# Nanobody design against a Bacillus dienelactone hydrolase family protein

Target, a dienelactone hydrolase family protein from Bacillus: MHTSKQKPVMILVHEIYGINDHMKSMIDHFDKAGFEVYCPHLLGQAKHFPYASENEAYDYFMNKVGFDESVKIVLNVAKELKTKNAERDMSDRF

Starting nanobody, numbered sequentially along the chain: QVQLVESGGGLVQAEGSLRLSCLVSGDVSNLNNMGWYRQAPGKQREFVARIIEGAVPRYADSVRGRFTISKDNSKKTLYLQMGSLQPEDTAVYYCRLNLDRAYWGQGTQVTVSS

Predicted structure:
């Protein structure tokens, strides 16, 4: 059994546009910099807007998602990441 | 009792595809943190992919772009779509559910011939 190196965890929150190509590039950048990156999809999986569609993105975020729900999604992801240490305990026993 | 049962493994030629399934049975509070791991002969079990509810899935570098993790909560089933398979992907693949502790399946063998 080995002690694994733990990467620092990063929760990366996307802009009102969702997880577009820019956010995918940012996720990749921080992953390559040594972070274990998690990006909550606050607009729902695969939903995103181009930067030219600012008003549509803003309206969608404000009227379909909302700040309170966004915080709830982020907090649920953070909660699941707190249990990450159970993986290490299981590995140490074998 | 919580049980995880993997299926869909087998023998496949290089550049082929397989889809693994992992059925979760028993009373579980959630399926929010699930993943796939693999263990090749003589090697340690290694991370393949993880899906945390509400976040973009995460992949090991060696499988990124070739494998896709997904989940169907209504069927209590985790999936791994494996494409462009190479001999180096040969391993026993394990499903994991993280709750109060880690729950593991018994694994399914994937063998990729050259």
């Amino acid at each position: 059994m080995h002690t694994s190196k733990q990467k620092p965890v990063m929760i990366l929150v996307h802009e009102i546009y969702g997880i577009n190509d820019h956010m995918k590039s940012m996720i990749d950048h921080f992953d390559k910099a040594g972070f274990e990156v998690y990006c909550p999809h606050l607009l729902g999986q695969a939903k995103h807007f181009p930067y030219a569609s600012e008003n549509e993105a803003y309206d969608y975020f404000m009227n379909k998602v909302g700040f309170d729900e966004s915080v709830k999604i982020v907090l649920n992801v953070a909660k699941e990441l707190k249990t990450k240490n159970a993986e290490r305990d299981m590995s140490d026993r074998f | 009792q919580v049980q995880l049962v993997e299926s869909g493994g087998g023998l496949v030629q290089a550049e082929g595809s397989l889809r693994l399934s992992c059925l979760v049975s028993g009373d579980v509070s959630n399926l929010n943190n699930m993943g796939w791991y693999r263990q090749a002969p003589g090697k340690q079990r290694e991370f393949v992919a993880r899906i945390i509810e509400g976040a973009v899935p995460r992949y090991a570098d060696s499988v990124r772009g070739r494998f896709t993790i997904s989940k169907d909560n209504s069927k209590k089933t985790l999936y791994l779509q494996m494409g462009s398979l190479q001999p180096e992907d040969t391993a026993v693949y394990y499903c994991r559910l993280n709750l109060d502790r880690a729950y593991w399946g018994q694994g399914t063998q994937v063998t990729v011939s050259s």

All structures and effects described here are computed, and none comes from experiment.

1. The first variant combines N33→R in CDR1 with R50→K and G54→N in CDR2. The binder's N33 rests against the target's E80, R50 forms a salt bridge with target E36 and a hydrogen bond to Y38, and G54 pairs backbone to backbone with target H41. Predicted binding after these swaps is much weaker, so the starting design remains the running best. No reliable pose emerges, and the loss cannot be assigned to any one swap.

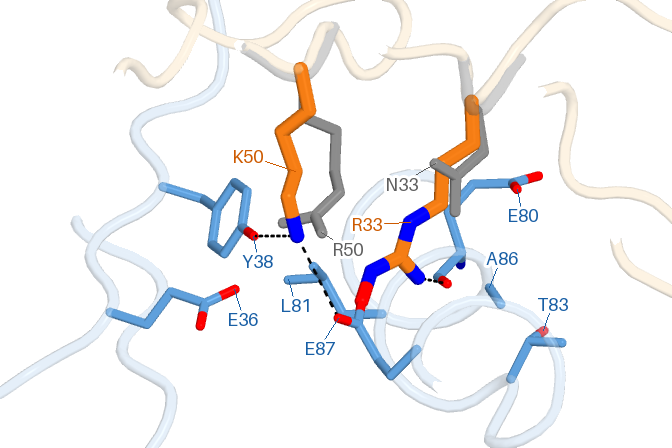
N33→R and R50→K near target E36, Y38, E80 and E87, with old side chains in gray, new ones in orange and target residues in blue. In every panel, a dashed line is a polar contact in that particular model; some don't hold up in repeat predictions, and the text doesn't count them.

2. R50→K is tried alone, shortening the basic side chain that reaches the target's E36 and Y38. If it is applied to the binder, binding is predicted to go up, and the variant becomes the running best. K50 lies against Y38 and, in this model, makes neither of the arginine's polar contacts. The slimmer lysine may fit more easily, but the contacts do not explain the gain.

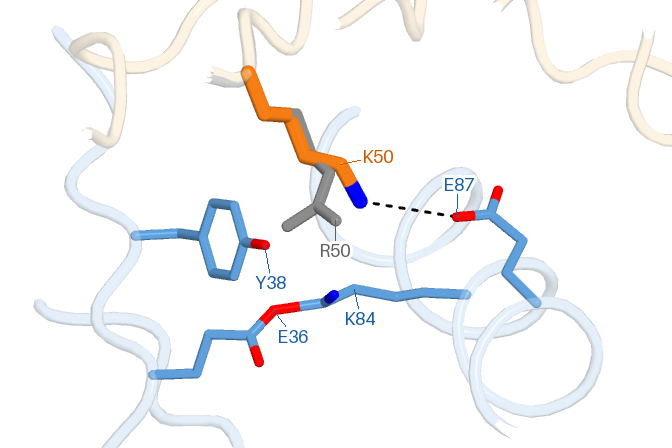
R50→K with target E36, Y38, K84 and E87.

3. R58→W replaces a CDR2 arginine that lies along the target's E36 and Y38, close to the like charge of its K7. Built from the running best, this variant is predicted to be by far the weaker binder and is dropped. Its placement on the target is uncertain. A broad, rigid indole probably suits this partly acidic surface less well than a flexible, positive side chain.

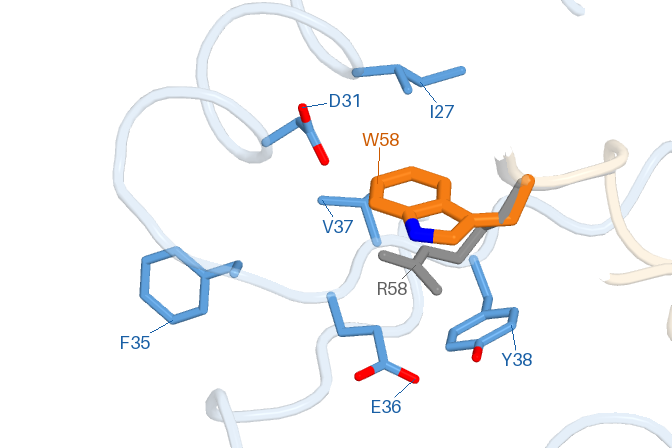
R58→W laid onto the earlier design's pose, with target D31, E36, V37 and Y38.

4. I52→L moves the branch point of a CDR2 side chain nestled among the target's Y38, V77, E80 and L81. Given this swap, the binder is predicted to bind worse, so I52 stays. L52 keeps the other neighbors but loses V77, and the pose shifts. The binder's A55 slides from target V77 to Y38 and its R96 loses the salt bridge to target E87, although its N32 gains a hydrogen bond to target E80. The patch seems sensitive to shape as well as hydrophobicity.

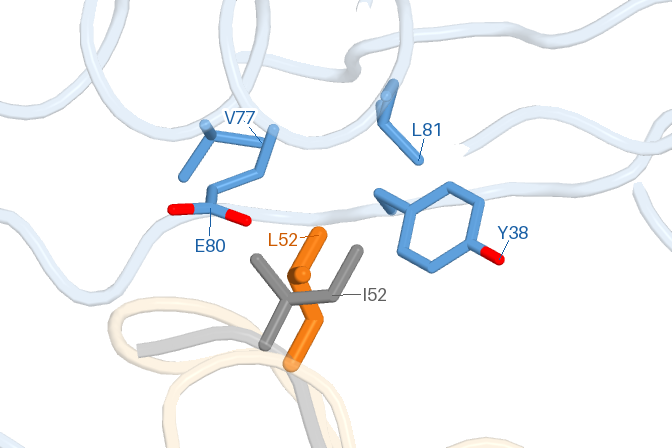
I52→L with target Y38, V77, E80 and L81.

5. A55→M lengthens a CDR2 residue whose methyl group touches the target's V77. Predicted binding strength is far lower than for the running best, and the swap is discarded. The model finds no dependable complex. Methionine is hydrophobic enough for a valine neighbor, so lack of room is the likelier problem.

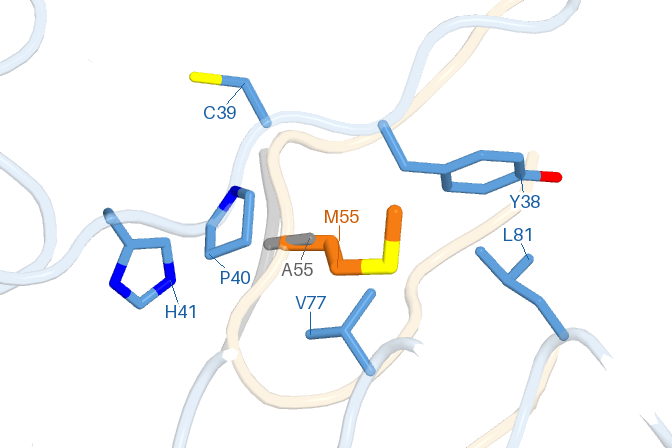
A55→M overlaid on the earlier design's pose, with target Y38, P40, H41 and V77.

6. N33→D, G54→V and R96→K are made together. In the running best, N33 hydrogen-bonds to the target's E87, R96 in CDR3 forms a salt bridge with that same glutamate, and G54 bonds to the backbone of target H41. With these swaps in place, predicted binding is much weaker, and none is kept. There is no trustworthy pose to inspect. An acid near E87 and a branched residue in place of glycine are both plausible causes, but this variant cannot separate them from each other or from the lysine.

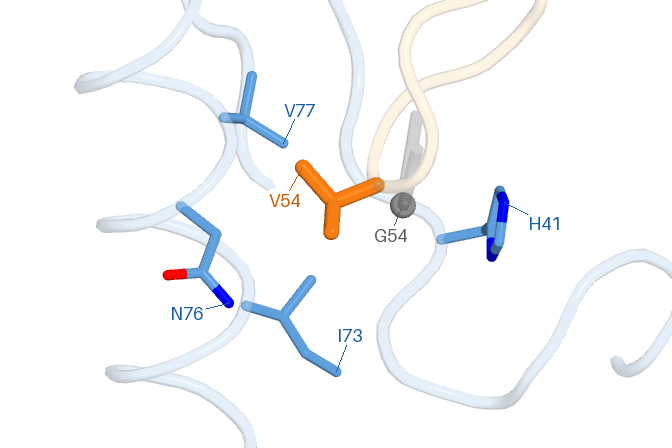
G54→V laid onto the earlier design's pose, with target H41, I73, N76 and V77.

7. G54→F, A55→S and R58→G all fall in CDR2, where the old residues meet the target's H41 backbone, its V77, and its E36 and Y38, respectively. Computed binding after the swaps is far weaker, and the running best is unchanged. The binder no longer docks convincingly. Added bulk at 54, polarity at 55 and the missing side chain at 58 could each contribute.

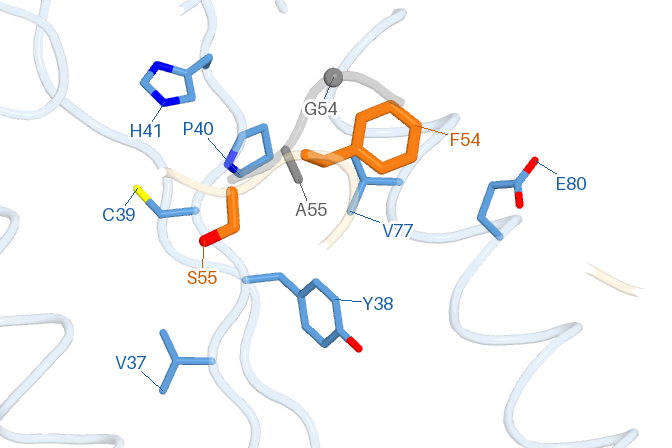
G54→F and A55→S with target Y38, C39, H41 and V77.

8. N33→D, now alone, puts a negative charge on the CDR1 residue that hydrogen-bonds to the target's E87. With it applied, binding is expected to go down, so it is not carried forward. The pose is uncertain, but the chemistry suggests a reason. Aspartate has nearly the shape of asparagine, yet its side chain cannot donate a hydrogen bond and would be repelled by target E80 and E87.

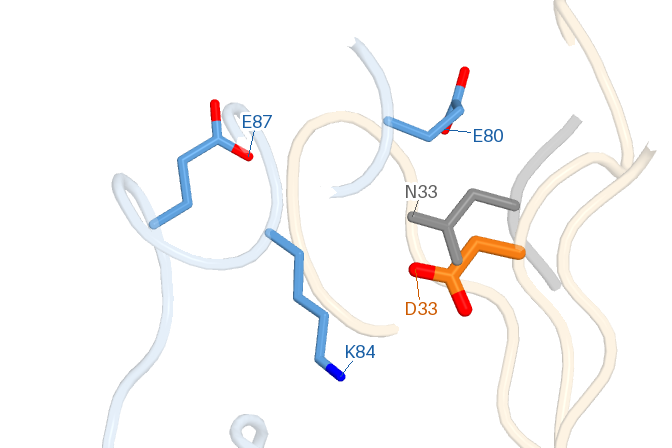
N33→D with target E80, K84 and E87.

9. A55→K puts a long, charged side chain where alanine touches the target's V77. This variant is modelled as a much weaker binder than the running best and is set aside. It yields no credible pose. As with methionine, length is the probable obstacle, with the possible added cost of burying a charge.

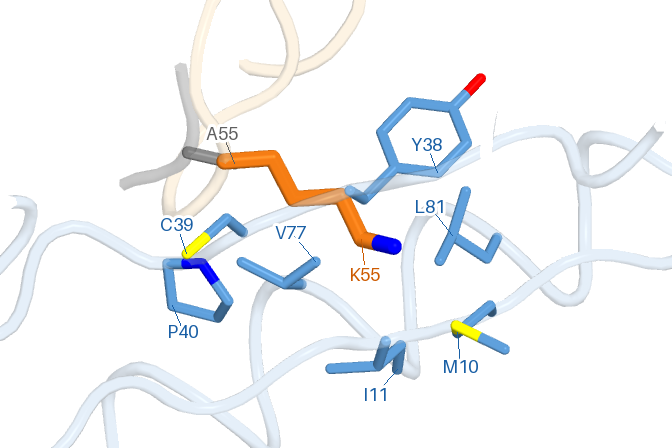
A55→K overlaid on the earlier design's pose, with target Y38, C39, P40 and V77.

10. V56→A trims a CDR2 residue that sits against the target's C39 and shares a backbone hydrogen bond with it. Given this swap, the binder is expected to bind far worse, and the variant is rejected. No well-defined complex results. Alanine can make the same backbone bond, so the larger side chain probably supplies packing that holds this stretch in place.

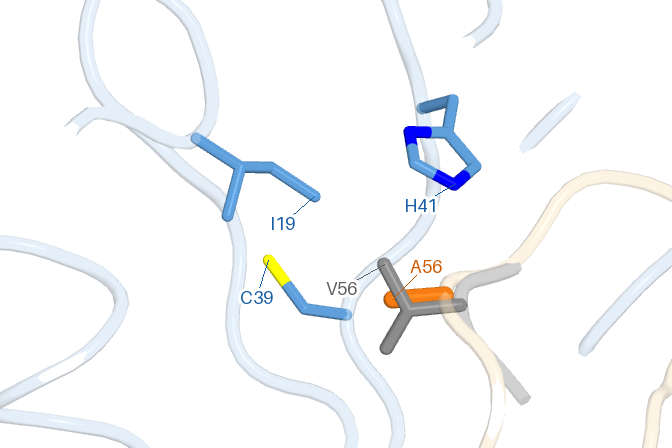
V56→A with target I19, C39 and H41.

11. N33→R, V56→L and R96→Y change one residue in each CDR. N33 and R96 both engage the target's E87, while V56 contacts its C39. Predicted binding strength is higher than for the running best, and all three swaps are carried forward. R33 forms a salt bridge with target E80 and touches T83. L56 keeps the backbone bond to target C39 and reaches I19, and Y96 lies against target E87 with a hydrogen bond in place of the salt bridge. Elsewhere, the binder's N32 bonds to target E80, N98 bonds to the backbone of target K84 and A55 meets target Y38, while I52 loses target V77. Better charge pairing and fuller hydrophobic packing may both help, but no swap can be credited alone. Since R33 and K50 coexist here, suspicion for the first variant's loss falls on G54→N.

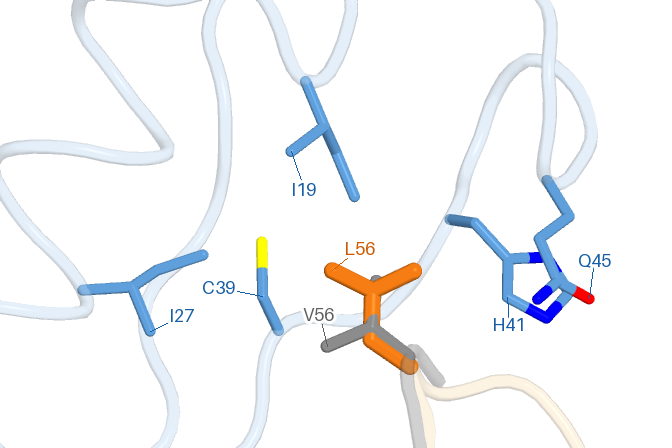
V56→L with target I19, I27, C39 and H41.

12. N98→D alters a CDR3 residue that bonds to the backbone of the target's K84 and touches its A86. With the swap in place, predicted binding is stronger, making this the new running best. D98 hydrogen-bonds to the backbone of target N85 and A86 and to the N85 side chain, and the binder's L99 adds a backbone bond to N85. In the framework, the binder's R45 moves from target F94 to M90. A carboxylate is a good acceptor for backbone NH groups, which probably outweighs having the target's negative E87 nearby.

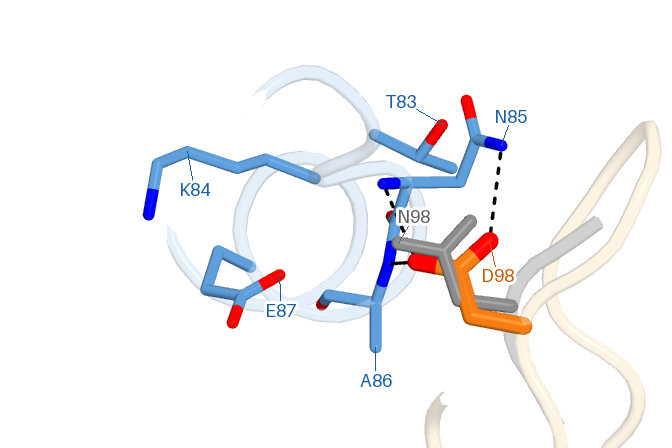
N98→D with target K84, N85, A86 and E87.

13. D98→G removes the side chain bonded to the target's N85 and A86. If it is applied, binding is predicted to fall sharply, so D98 is retained. G98 makes no lasting contact with the target. The binder's Y37 also loses target M90, A102 loses target A86, and W104 loses its hydrogen bond to target D89. The aspartate appears to anchor this whole side of the interface, and glycine may also loosen CDR3.

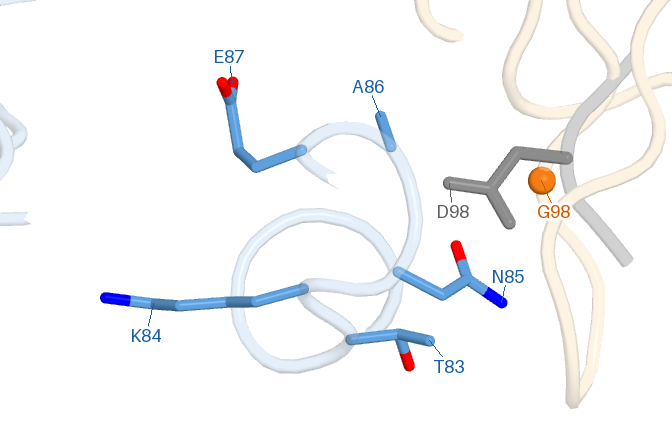
D98→G with target K84, N85, A86 and E87.

14. R58→L replaces an arginine that, in the running best, forms a salt bridge with the target's D31, bonds to the backbone of its V37 and lies along its E36 and Y38. The variant is predicted to be the weaker binder and is not kept. L58 preserves the packing and removes the like charge near target K7, but loses both polar bonds. Minor contacts also rearrange around CDR3 and the framework. Together with the tryptophan result, this suggests that packing cannot substitute for the arginine's charged tip.

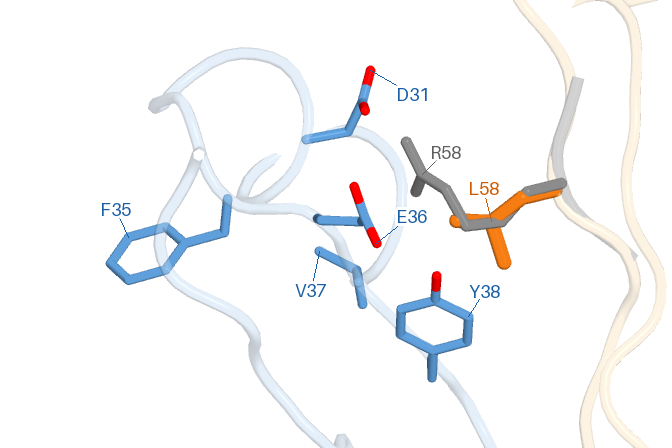
R58→L with target D31, E36, V37 and Y38.

15. A55→P places a ring at the small CDR2 residue facing the target's V77. Given this swap, the binder is predicted to bind much worse, and A55 stays. The complex cannot be modelled with confidence. Proline is compact, but it restricts the backbone between the binder's G54 and L56 and may disturb their hydrogen bonds to the target.

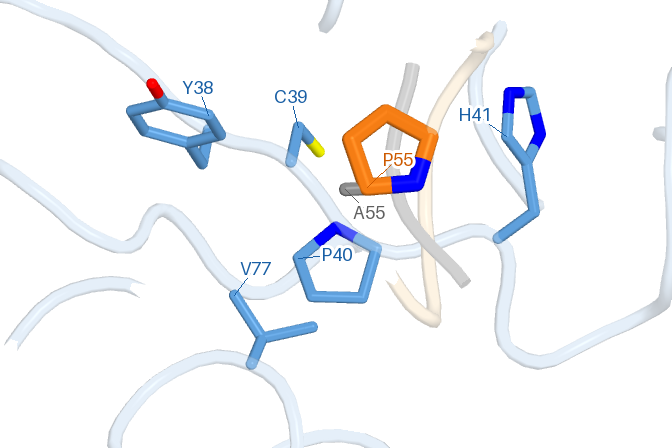
A55→P with target Y38, C39, P40, H41 and V77.

16. R33→T, G54→A and D100→Y are combined. R33 pairs with the target's E80 and touches T83, G54 bonds to the target's H41 backbone, and D100 in CDR3 only grazes target N85. Predicted binding strength is far below that of the running best, and the swaps are dropped. No stable placement is found. Losing the salt bridge or the glycine's backbone freedom could account for this, though the tyrosine cannot be ruled out.

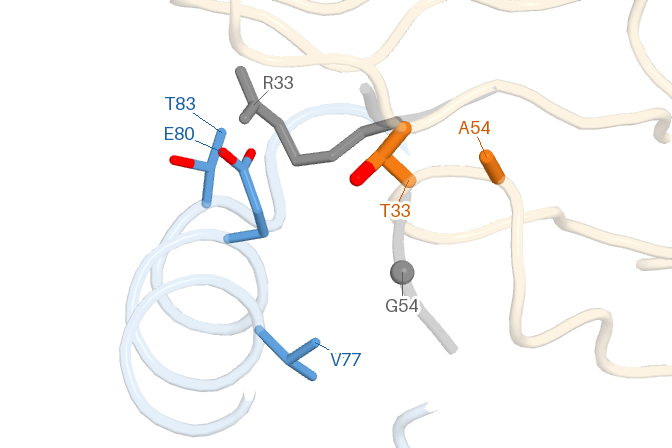
G54→A and R33→T laid onto the earlier design's pose, with target V77, E80 and T83.

17. I52→H, D98→M and A102→K span CDR2 and CDR3. I52 sits among the target's Y38, E80 and L81, while D98 bonds to target N85 and A86, and A102 rests against the same pair. With these swaps in place, computed binding is much weaker, and the running best stands. The pose is unreliable. Methionine cannot reproduce the aspartate's hydrogen bonds, and the other swaps put larger polar groups at packing sites, so the cause may be shared.

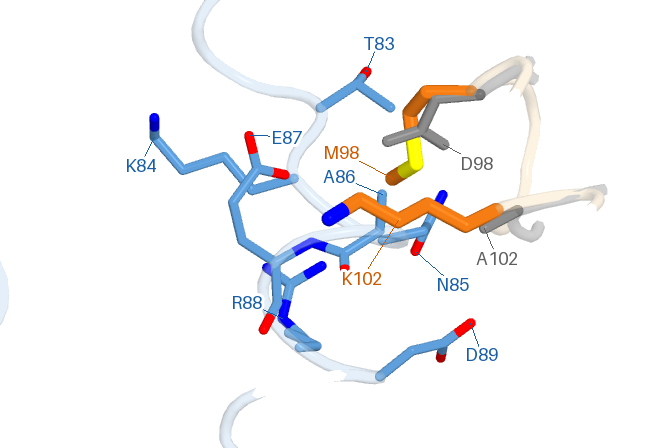
D98→M and A102→K overlaid on the earlier design's pose, with target N85, A86, E87 and D89.

The best design overall is variant 12, which carries N33→R, R50→K, V56→L, R96→Y and N98→D. It has a confidently modelled interface and is predicted to bind far better than the starting nanobody.

Final sequence: QVQLVESGGGLVQAEGSLRLSCLVSGDVSNLNRMGWYRQAPGKQREFVAKIIEGALPRYADSVRGRFTISKDNSKKTLYLQMGSLQPEDTAVYYCYLDLDRAYWGQGTQVTVSS

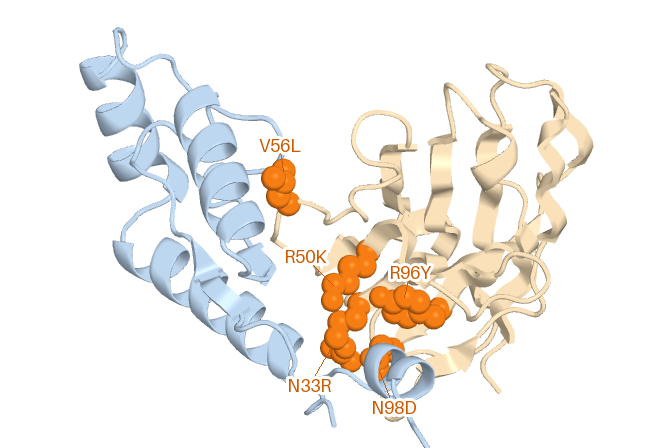
The whole final complex, with the target in pale blue, the binder in pale orange and the side chains that differ from the start as orange spheres.

The predictions favor a binder whose CDR2 bonds to the target's backbone at C39 and H41 and fits closely around its Y38, V77 and L81. That means isoleucine at binder position 52, alanine at 55, and a hydrophobic side chain larger than alanine at 56, where leucine reaches target I19. Glycine is the safest choice at 54, since every variant replacing it fares badly, although each also has other swaps.

The target's acidic residues favor basic partners on the binder: R33 for E80, R58 and the framework's R64 for D31, and K50, which in the final model forms salt bridges with E36 and E87. On the CDR3 side, the target's N85 and A86 favor a short hydrogen-bond acceptor at binder position 98, with aspartate the best of those tried. Around it, the binder's Y96, A102 and W104 cover target A86, and its Y37, R45 and W104 meet target M90.

The predictions argue against an acid at binder position 33, leucine at 52, long side chains or proline at 55, trimming 56 or 98, and replacing R58 with a hydrophobic residue.